Researcher: The target is a DUF2524 domain-containing protein from Bacillaceae.

Target sequence: MLKHAHELVEFADEQLQLATKQQPAVSDKGYTETQQLLERMSVELDKMIHSANPEQRDALSRAQQQVQDCQNDFILGFDT

Starting minibinder: MSSRVARILRKIKKKIGKDARKLLRRARKGKNEGNKSRKGRFSRIKRIAPKIRVLSTLAEVLEVLEEVDVDEEVVEKLAELIEENIEVLLA

In silico complex, binder last:
Amino acid sequence: MLKHAHELVEFADEQLQLATKQQPAVSDKGYTETQQLLERMSVELDKMIHSANPEQRDALSRAQQQVQDCQNDFILGFDT
Amino acid sequence: MSSRVARILRKIKKKIGKDARKLLRRARKGKNEGNKSRKGRFSRIKRIAPKIRVLSTLAEVLEVLEEVDVDEEVVEKLAELIEENIEVLLA
């Protein structure tokens, strides 16, 4: 179930990448809201990590790292 | 895992998939290029399109939450946060 949504998101990103090569499509309007969403998710994950058992902690930390990586890419403007 | 948690996660997964199809539909008109090498573009997708990158990240978090069987309150709070902010992201 999450697998199908994840695959669709990946496919959509591939198609948009092809379209945006011709024109920049990133909107500054959504930047702040997106950063706030990612920050709030990182905070909630941190809370869960503090109460998790070892197996849950590893998985939750991996998810938090993905969120933080996304935040960094947003700040750096995808120059990596 | 609580059946209510499962229902909430399923709802959000459907919304993420619906939004991904919407973005795909917006892009289809520009070029009808096939997806010959999907795996080769996996990491590029996460790096290049901010909106798609955020959706991919949300899907990854939801997969972890489903595996970890977290508290219902946390899932509800995250679901509300996602639903409220994902529409702004896609606008």

Modeller: Every structure and binding outcome here is a prediction from a modelled complex, not a measurement.

Researcher: The first mutant changes binder alanine 20 to phenylalanine and arginine 44 to asparagine. Ala20 grazes target Leu8, while Arg44 has no lasting contact.

Modeller: Predicted affinity holds level, so the starting design remains our template. Phe20 only brushes target Ala5 and Val9, and Asn44 finds no partner. The ring probably buries too little surface to matter.

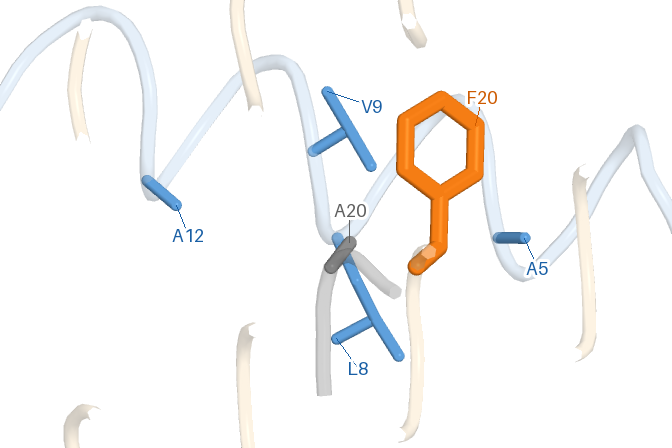
Alanine 20 to phenylalanine near target Leu8 and Val9, with the old side chain gray, the new one orange and target residues blue. Here and below, any dashes link polar atoms that lie close in one sampled model; the discussion ignores those that don't recur across predictions.

Researcher: What about arginine 38 to lysine with isoleucine 45 to arginine? Arg38 has no regular partner, and Ile45 skims target Phe11.

Modeller: Predicted affinity hardly moves, and the template stays. Lys38 remains free, while Arg45 lies against target Leu16, perhaps using its hydrocarbon stem much like a nonpolar side chain.

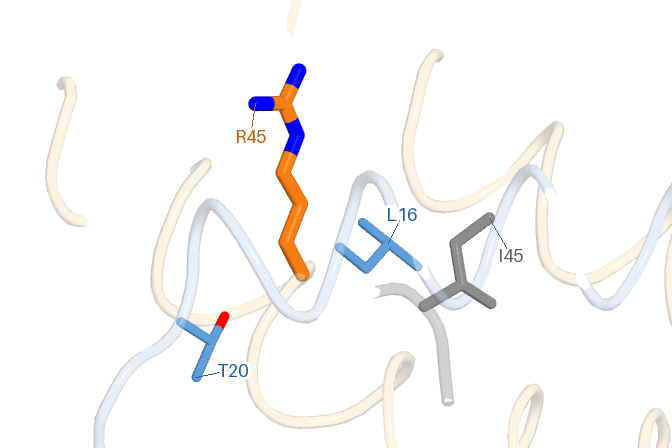
Isoleucine 45 to arginine near target Leu16 and Thr20.

Researcher: Next are leucine 24 to arginine and isoleucine 48 to threonine. Only Leu24 reaches the target, lightly, at Phe11.

Modeller: Neither is kept, as predicted affinity is essentially unchanged. Arg24 rests on target Phe11, and Thr48 stays clear. Hydrogen bonds and a salt bridge appear elsewhere, without evident benefit.

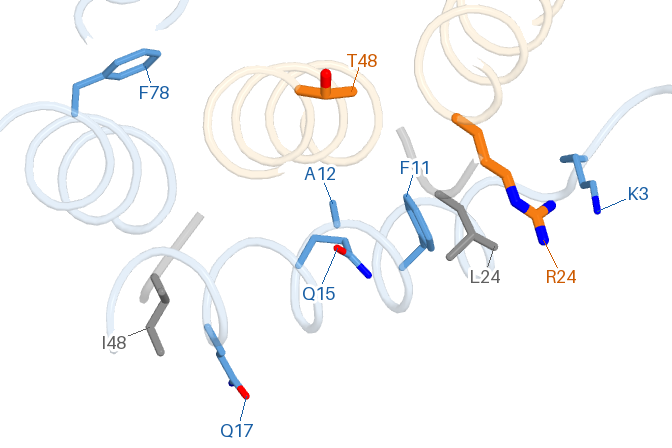
Leucine 24 to arginine and isoleucine 48 to threonine, with target Phe11, Ala12 and Gln15.

Researcher: And isoleucine 45 to threonine with leucine 58 to glutamate? Ile45 has that light touch on target Phe11, and Leu58 sits against target Leu37 and Met41.

Modeller: Predicted affinity falls sharply, and we keep the template. The binder's placement becomes too uncertain to read contacts. I suspect Glu58, since burying a charge against nonpolar side chains is costly, but Thr45 could contribute.

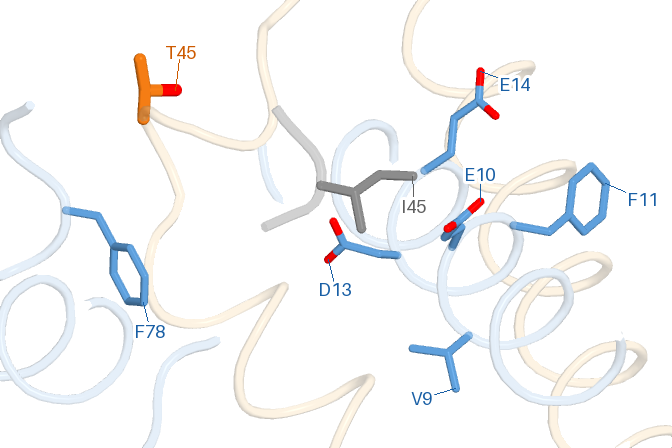
Isoleucine 45 to threonine, placed on the template's pose near target Phe11.

Researcher: Now proline 50 to alanine and valine 64 to threonine, both in the binder's second helix. Pro50 meets target Phe74 and Phe78; Val64 meets target Ala59, Leu60 and Ala63.

Modeller: Predicted affinity rises, making this the template. Ala50 keeps both phenylalanines, while Thr64 only skims target Ala59 and Gln66. The binder shifts, bringing its Leu23 onto target Phe11, Ala12 and Gln15. Replacing proline may steady the helix by restoring a backbone hydrogen bond, though neither mutation is seen alone.

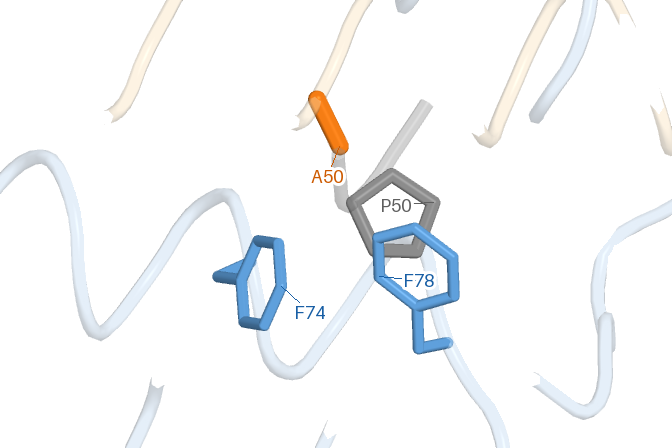
Proline 50 to alanine beside target Phe74 and Phe78.

Researcher: How about arginine 38 to valine and arginine 47 to tyrosine? In this template, Arg38 brushes target Gln22, and Arg47 leans on target Asp28.

Modeller: There is little change in predicted affinity, so both are dropped. Val38 loses touch with the target, and Tyr47 still leans on Asp28, apparently an even exchange.

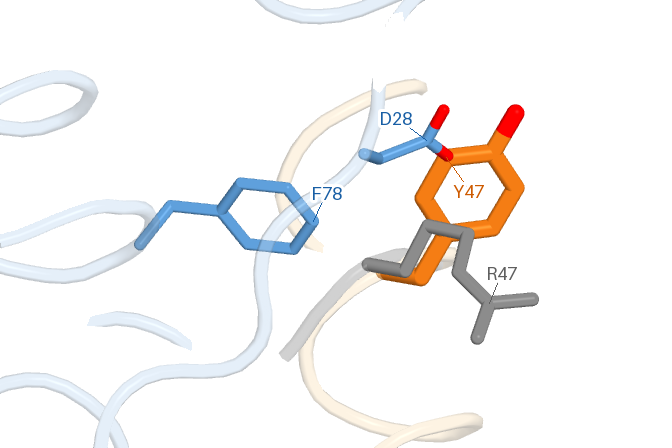
Arginine 47 to tyrosine, with target Asp28 and Phe78.

Researcher: Take alanine 20 to leucine with glutamate 63 to aspartate. Ala20 now rests on target Leu8, and Glu63 has no steady partner.

Modeller: The template stands, with predicted affinity about the same. Leu20 meets the same target leucine, and Asp63 stays unengaged. Again, extra bulk at 20 seems to add little.

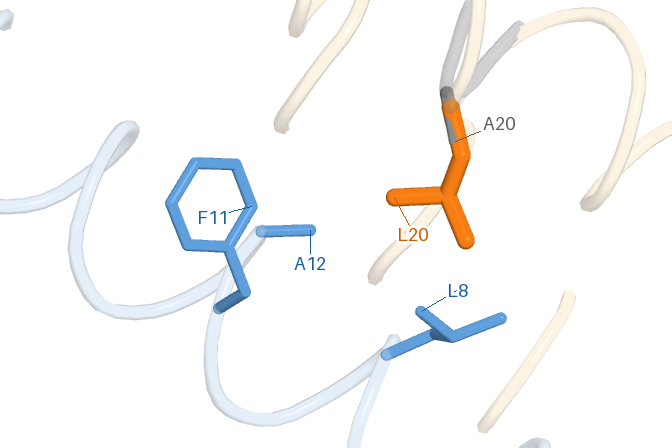
Alanine 20 to leucine near target Leu8, Phe11 and Ala12.

Researcher: Then glutamate 60 to asparagine and leucine 89 to lysine? Glu60 grazes target Gln66, while Leu89, in the binder's tail, grazes target Thr34 and Leu37.

Modeller: This pair raises predicted affinity and joins the template. Asn60 still grazes Gln66, Lys89 lies against target Glu33, and binder Thr64 settles onto target Ala59 and Ala63. Removing a negative charge and adding a positive one may suit this acidic target, but their shares can't be separated.

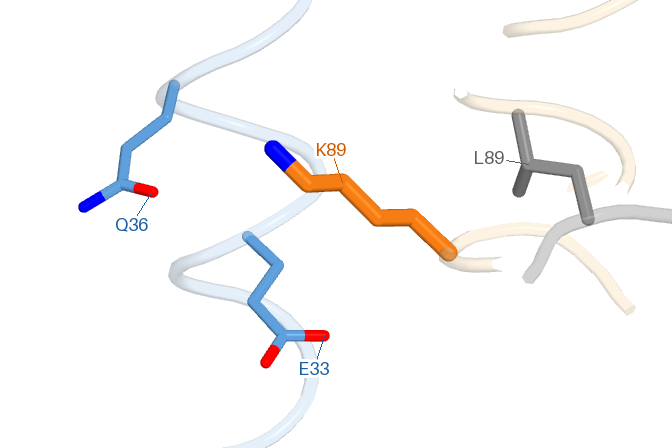
Leucine 89 to lysine near target Glu33 and Gln36.

Researcher: Consider phenylalanine 42 to aspartate and arginine 53 to glutamate. Phe42 covers target Ala19 and Gln22. Arg53 forms salt bridges with target Asp13 and Asp73 and touches Cys70.

Modeller: Predicted affinity falls, so the template is unchanged. Asp42 lets go of the target. Glu53 touches target Val9 and Cys70, but puts a negative charge near Asp73. Lost ring packing and attraction turned to repulsion are both plausible causes.

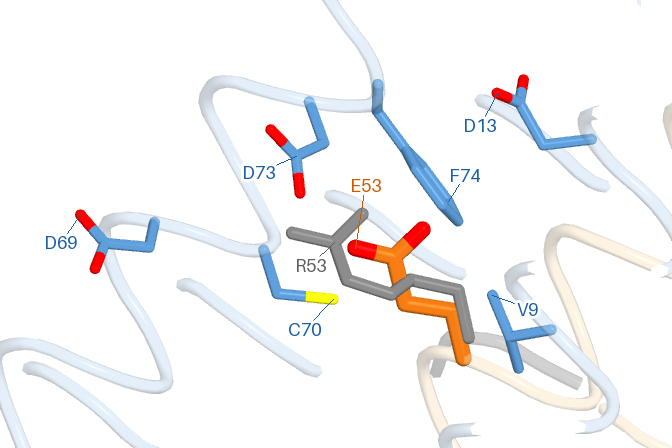
Arginine 53 to glutamate, with target Asp13, Cys70 and Asp73.

Researcher: What of leucine 23 to alanine with leucine 65 to methionine? Leu23 lies across target Phe11, Ala12 and Gln15, and Leu65 meets target Met48.

Modeller: The fall in predicted affinity is large, and both are discarded. Met65 reaches target Leu45 and Leu60 as well as Met48, but Ala23 scarcely reaches Phe11. Uncovering that patch is the likelier cause, although a poor methionine fit remains possible.

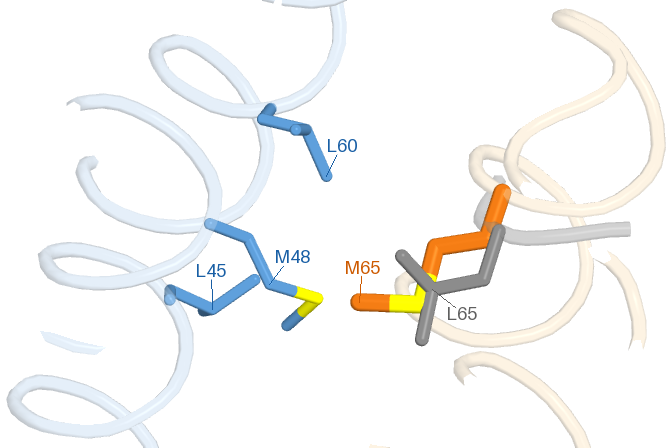
Leucine 65 to methionine among target Leu45, Met48 and Leu60.

Researcher: Next, threonine 57 to leucine and valine 68 to threonine. Thr57 contacts target Gln66, Val67 and Cys70, and Val68, in a loop, has a backbone hydrogen bond to target Gln56.

Modeller: Predicted affinity stays about where it is, as does the template. Leu57 keeps the same neighbours, while Thr68 trades the hydrogen bond for contact with target Ala59. Small gains and losses may cancel.

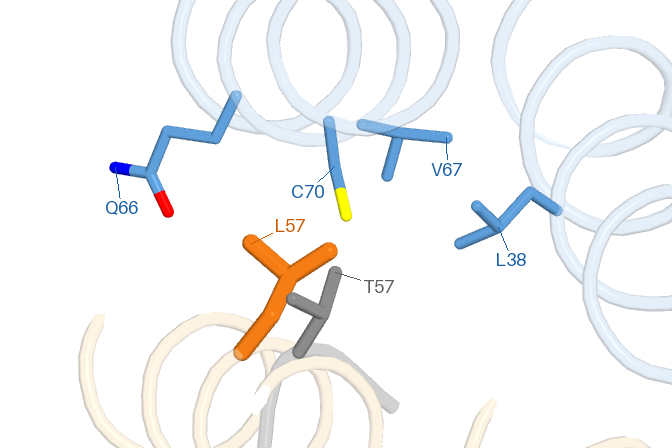
Threonine 57 to leucine beside target Gln66, Val67 and Cys70.

Researcher: And valine 54 to leucine with asparagine 85 to aspartate? Val54 sits on target Thr34 and Leu38, and Asn85, in the third helix, on target Leu37.

Modeller: Here predicted affinity falls, and neither carries forward. Both keep their partners, so the contacts don't explain it. A charge beside Leu37 may be costly, or the longer Leu54 may crowd its site.

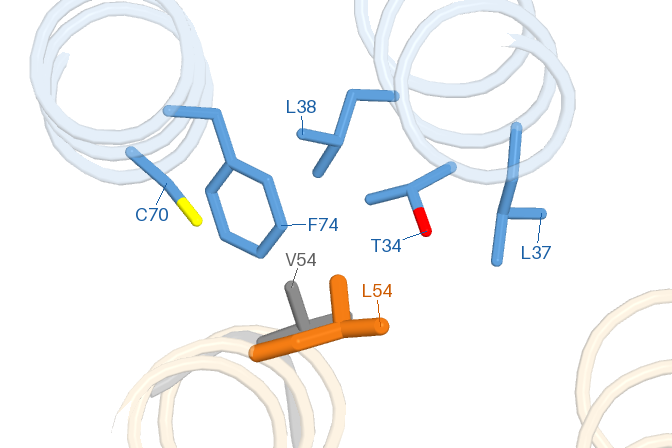
Valine 54 to leucine near target Thr34, Leu38 and Phe74.

Researcher: Suppose we pair valine 74 to leucine with asparagine 85 to leucine. Val74 touches target Met48, and Asn85 touches target Leu37.

Modeller: Predicted affinity rises, and the template takes both. Leu74 stays on Met48, while Leu85 spreads over target Thr34, Leu37 and Met41. A largely nonpolar patch plausibly prefers leucine to asparagine or aspartate, and Leu74 may help too, since leucine suits helices better than valine.

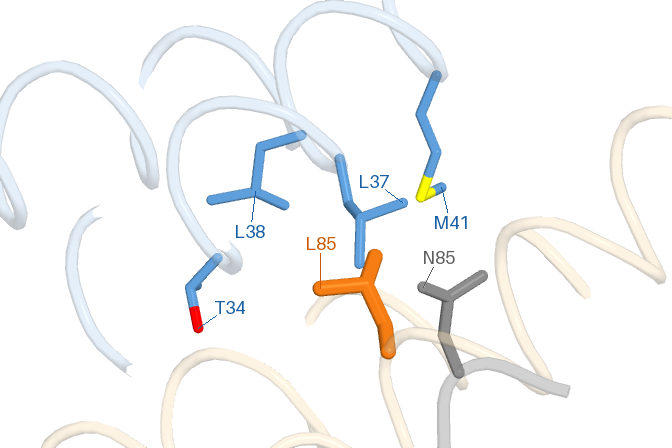
Asparagine 85 to leucine, with target Thr34, Leu37, Leu38 and Met41.

Researcher: What happens with lysine 39 to asparagine and glutamate 84 to isoleucine? Lys39 skims target Gln23, and Glu84 lies against target Leu37.

Modeller: Predicted affinity falls, leaving the template in place. Asn39 still skims Gln23, but Ile84 makes no lasting contact, and binder Leu85 loses target Met41. That loosening may outweigh a new salt bridge from binder Lys89 to target Glu33, though Asn39 could share the blame.

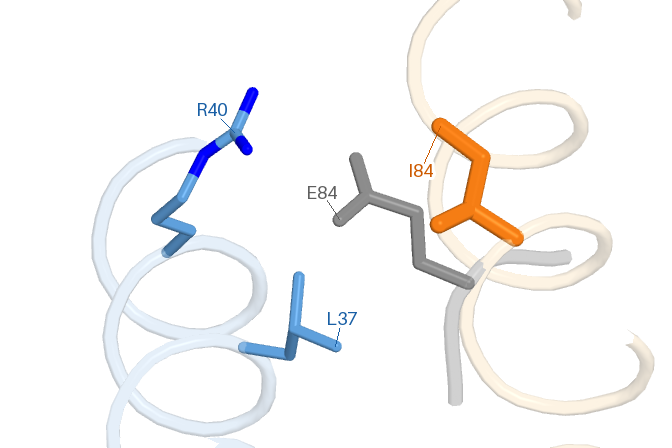
Glutamate 84 to isoleucine near target Leu37 and Arg40.

Researcher: Now arginine 47 to asparagine, alone. Arg47 currently forms a salt bridge with target Asp28.

Modeller: A rise in predicted affinity puts Asn47 into the template. It hydrogen-bonds to target Tyr31 instead, while binder Ile52 gains target Val9 and binder Lys77 gains target Glu44. The short amide may seat the helix better than bulky arginine or tyrosine, and an exposed salt bridge often contributes little.

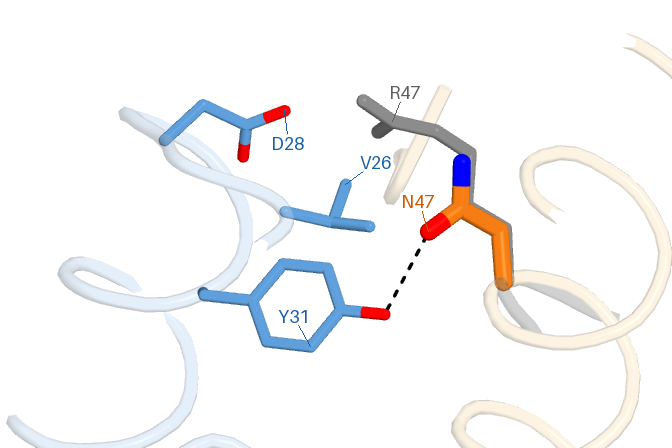
Arginine 47 to asparagine, with target Val26, Asp28 and Tyr31.

Researcher: How about lysine 46 to arginine and leucine 81 to threonine? Lys46 touches target Thr20 and hydrogen-bonds to the backbone of target Pro24 and Gly77. Leu81 rests on target Arg40 and Met41.

Modeller: Predicted affinity rises with this mutant, which becomes the template. Arg46 lies along target Thr20, Pro24 and Ala25, hydrogen-bonding to Tyr31 and the backbone of Gln23 and Pro24. Thr81 keeps the old contacts and adds hydrogen bonds to target Arg40 and Glu44, while binder Glu84 gains a salt bridge with that arginine. Arginine's branched tip and threonine's hydroxyl both seem suited to these polar surroundings, so either could be responsible.

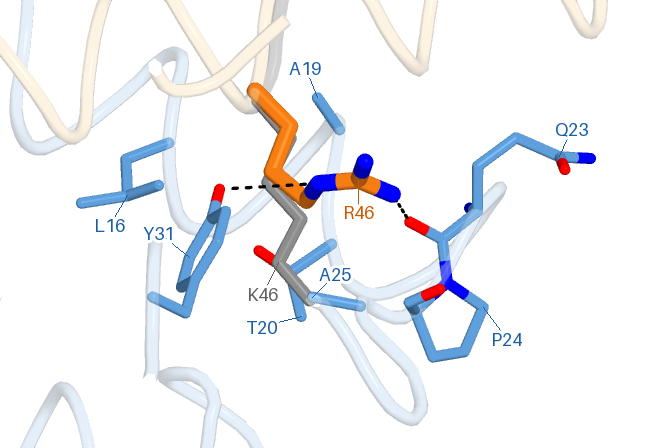
Lysine 46 to arginine near target Thr20, Gln23, Pro24, Ala25 and Tyr31.

Researcher: Which design is best overall?

Modeller: That last template, whose predicted affinity is far above the start's and whose modelled interface is confident. It carries Arg46, Asn47, Ala50, Asn60, Thr64, Leu74, Thr81, Leu85 and Lys89.

Final sequence: MSSRVARILRKIKKKIGKDARKLLRRARKGKNEGNKSRKGRFSRIRNIAAKIRVLSTLANVLETLEEVDVDEELVEKLAETIEELIEVKLA

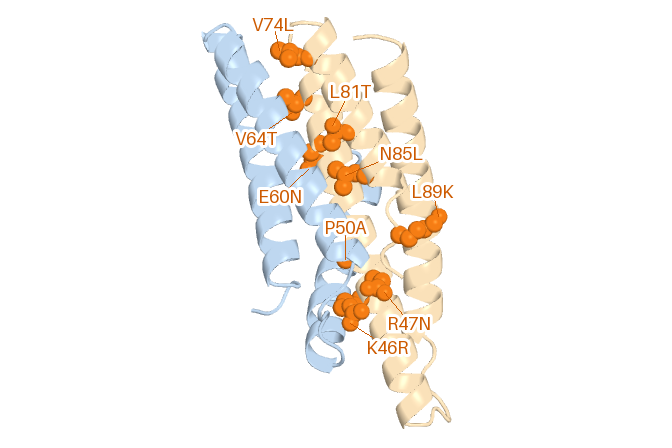
The final complex, with the target pale blue, the binder pale orange and side chains that differ from the start as orange spheres.

Researcher: So what does this target want from a binder?

Modeller: The predictions favor nonpolar side chains along its helices. Binder Leu58, Leu78 and Leu85 cover target Met41, with Leu85 also on Leu37, and binder Leu65 and Leu74 cover target Met48. Binder Leu23 sits on target Phe11, Phe42 on Ala19, and the small Ala50 against Phe74 and Phe78.

Around those patches, they favor matched polar groups: binder Arg53 between target Asp13 and Asp73, Arg46 on the loop backbone at Gln23 and Pro24, Asn47 on Tyr31, Asn60 on Gln66, and Thr81 and Glu84 at Arg40.

They argue against acidic residues at binder positions 42, 53, 58 and 85, shrinking Leu23, or swapping Glu84 for isoleucine, while extra bulk at 20 or 57 shows no gain. Only Asn47 appears as a lone mutation, so the other preferences are inferred from paired changes and modelled contacts.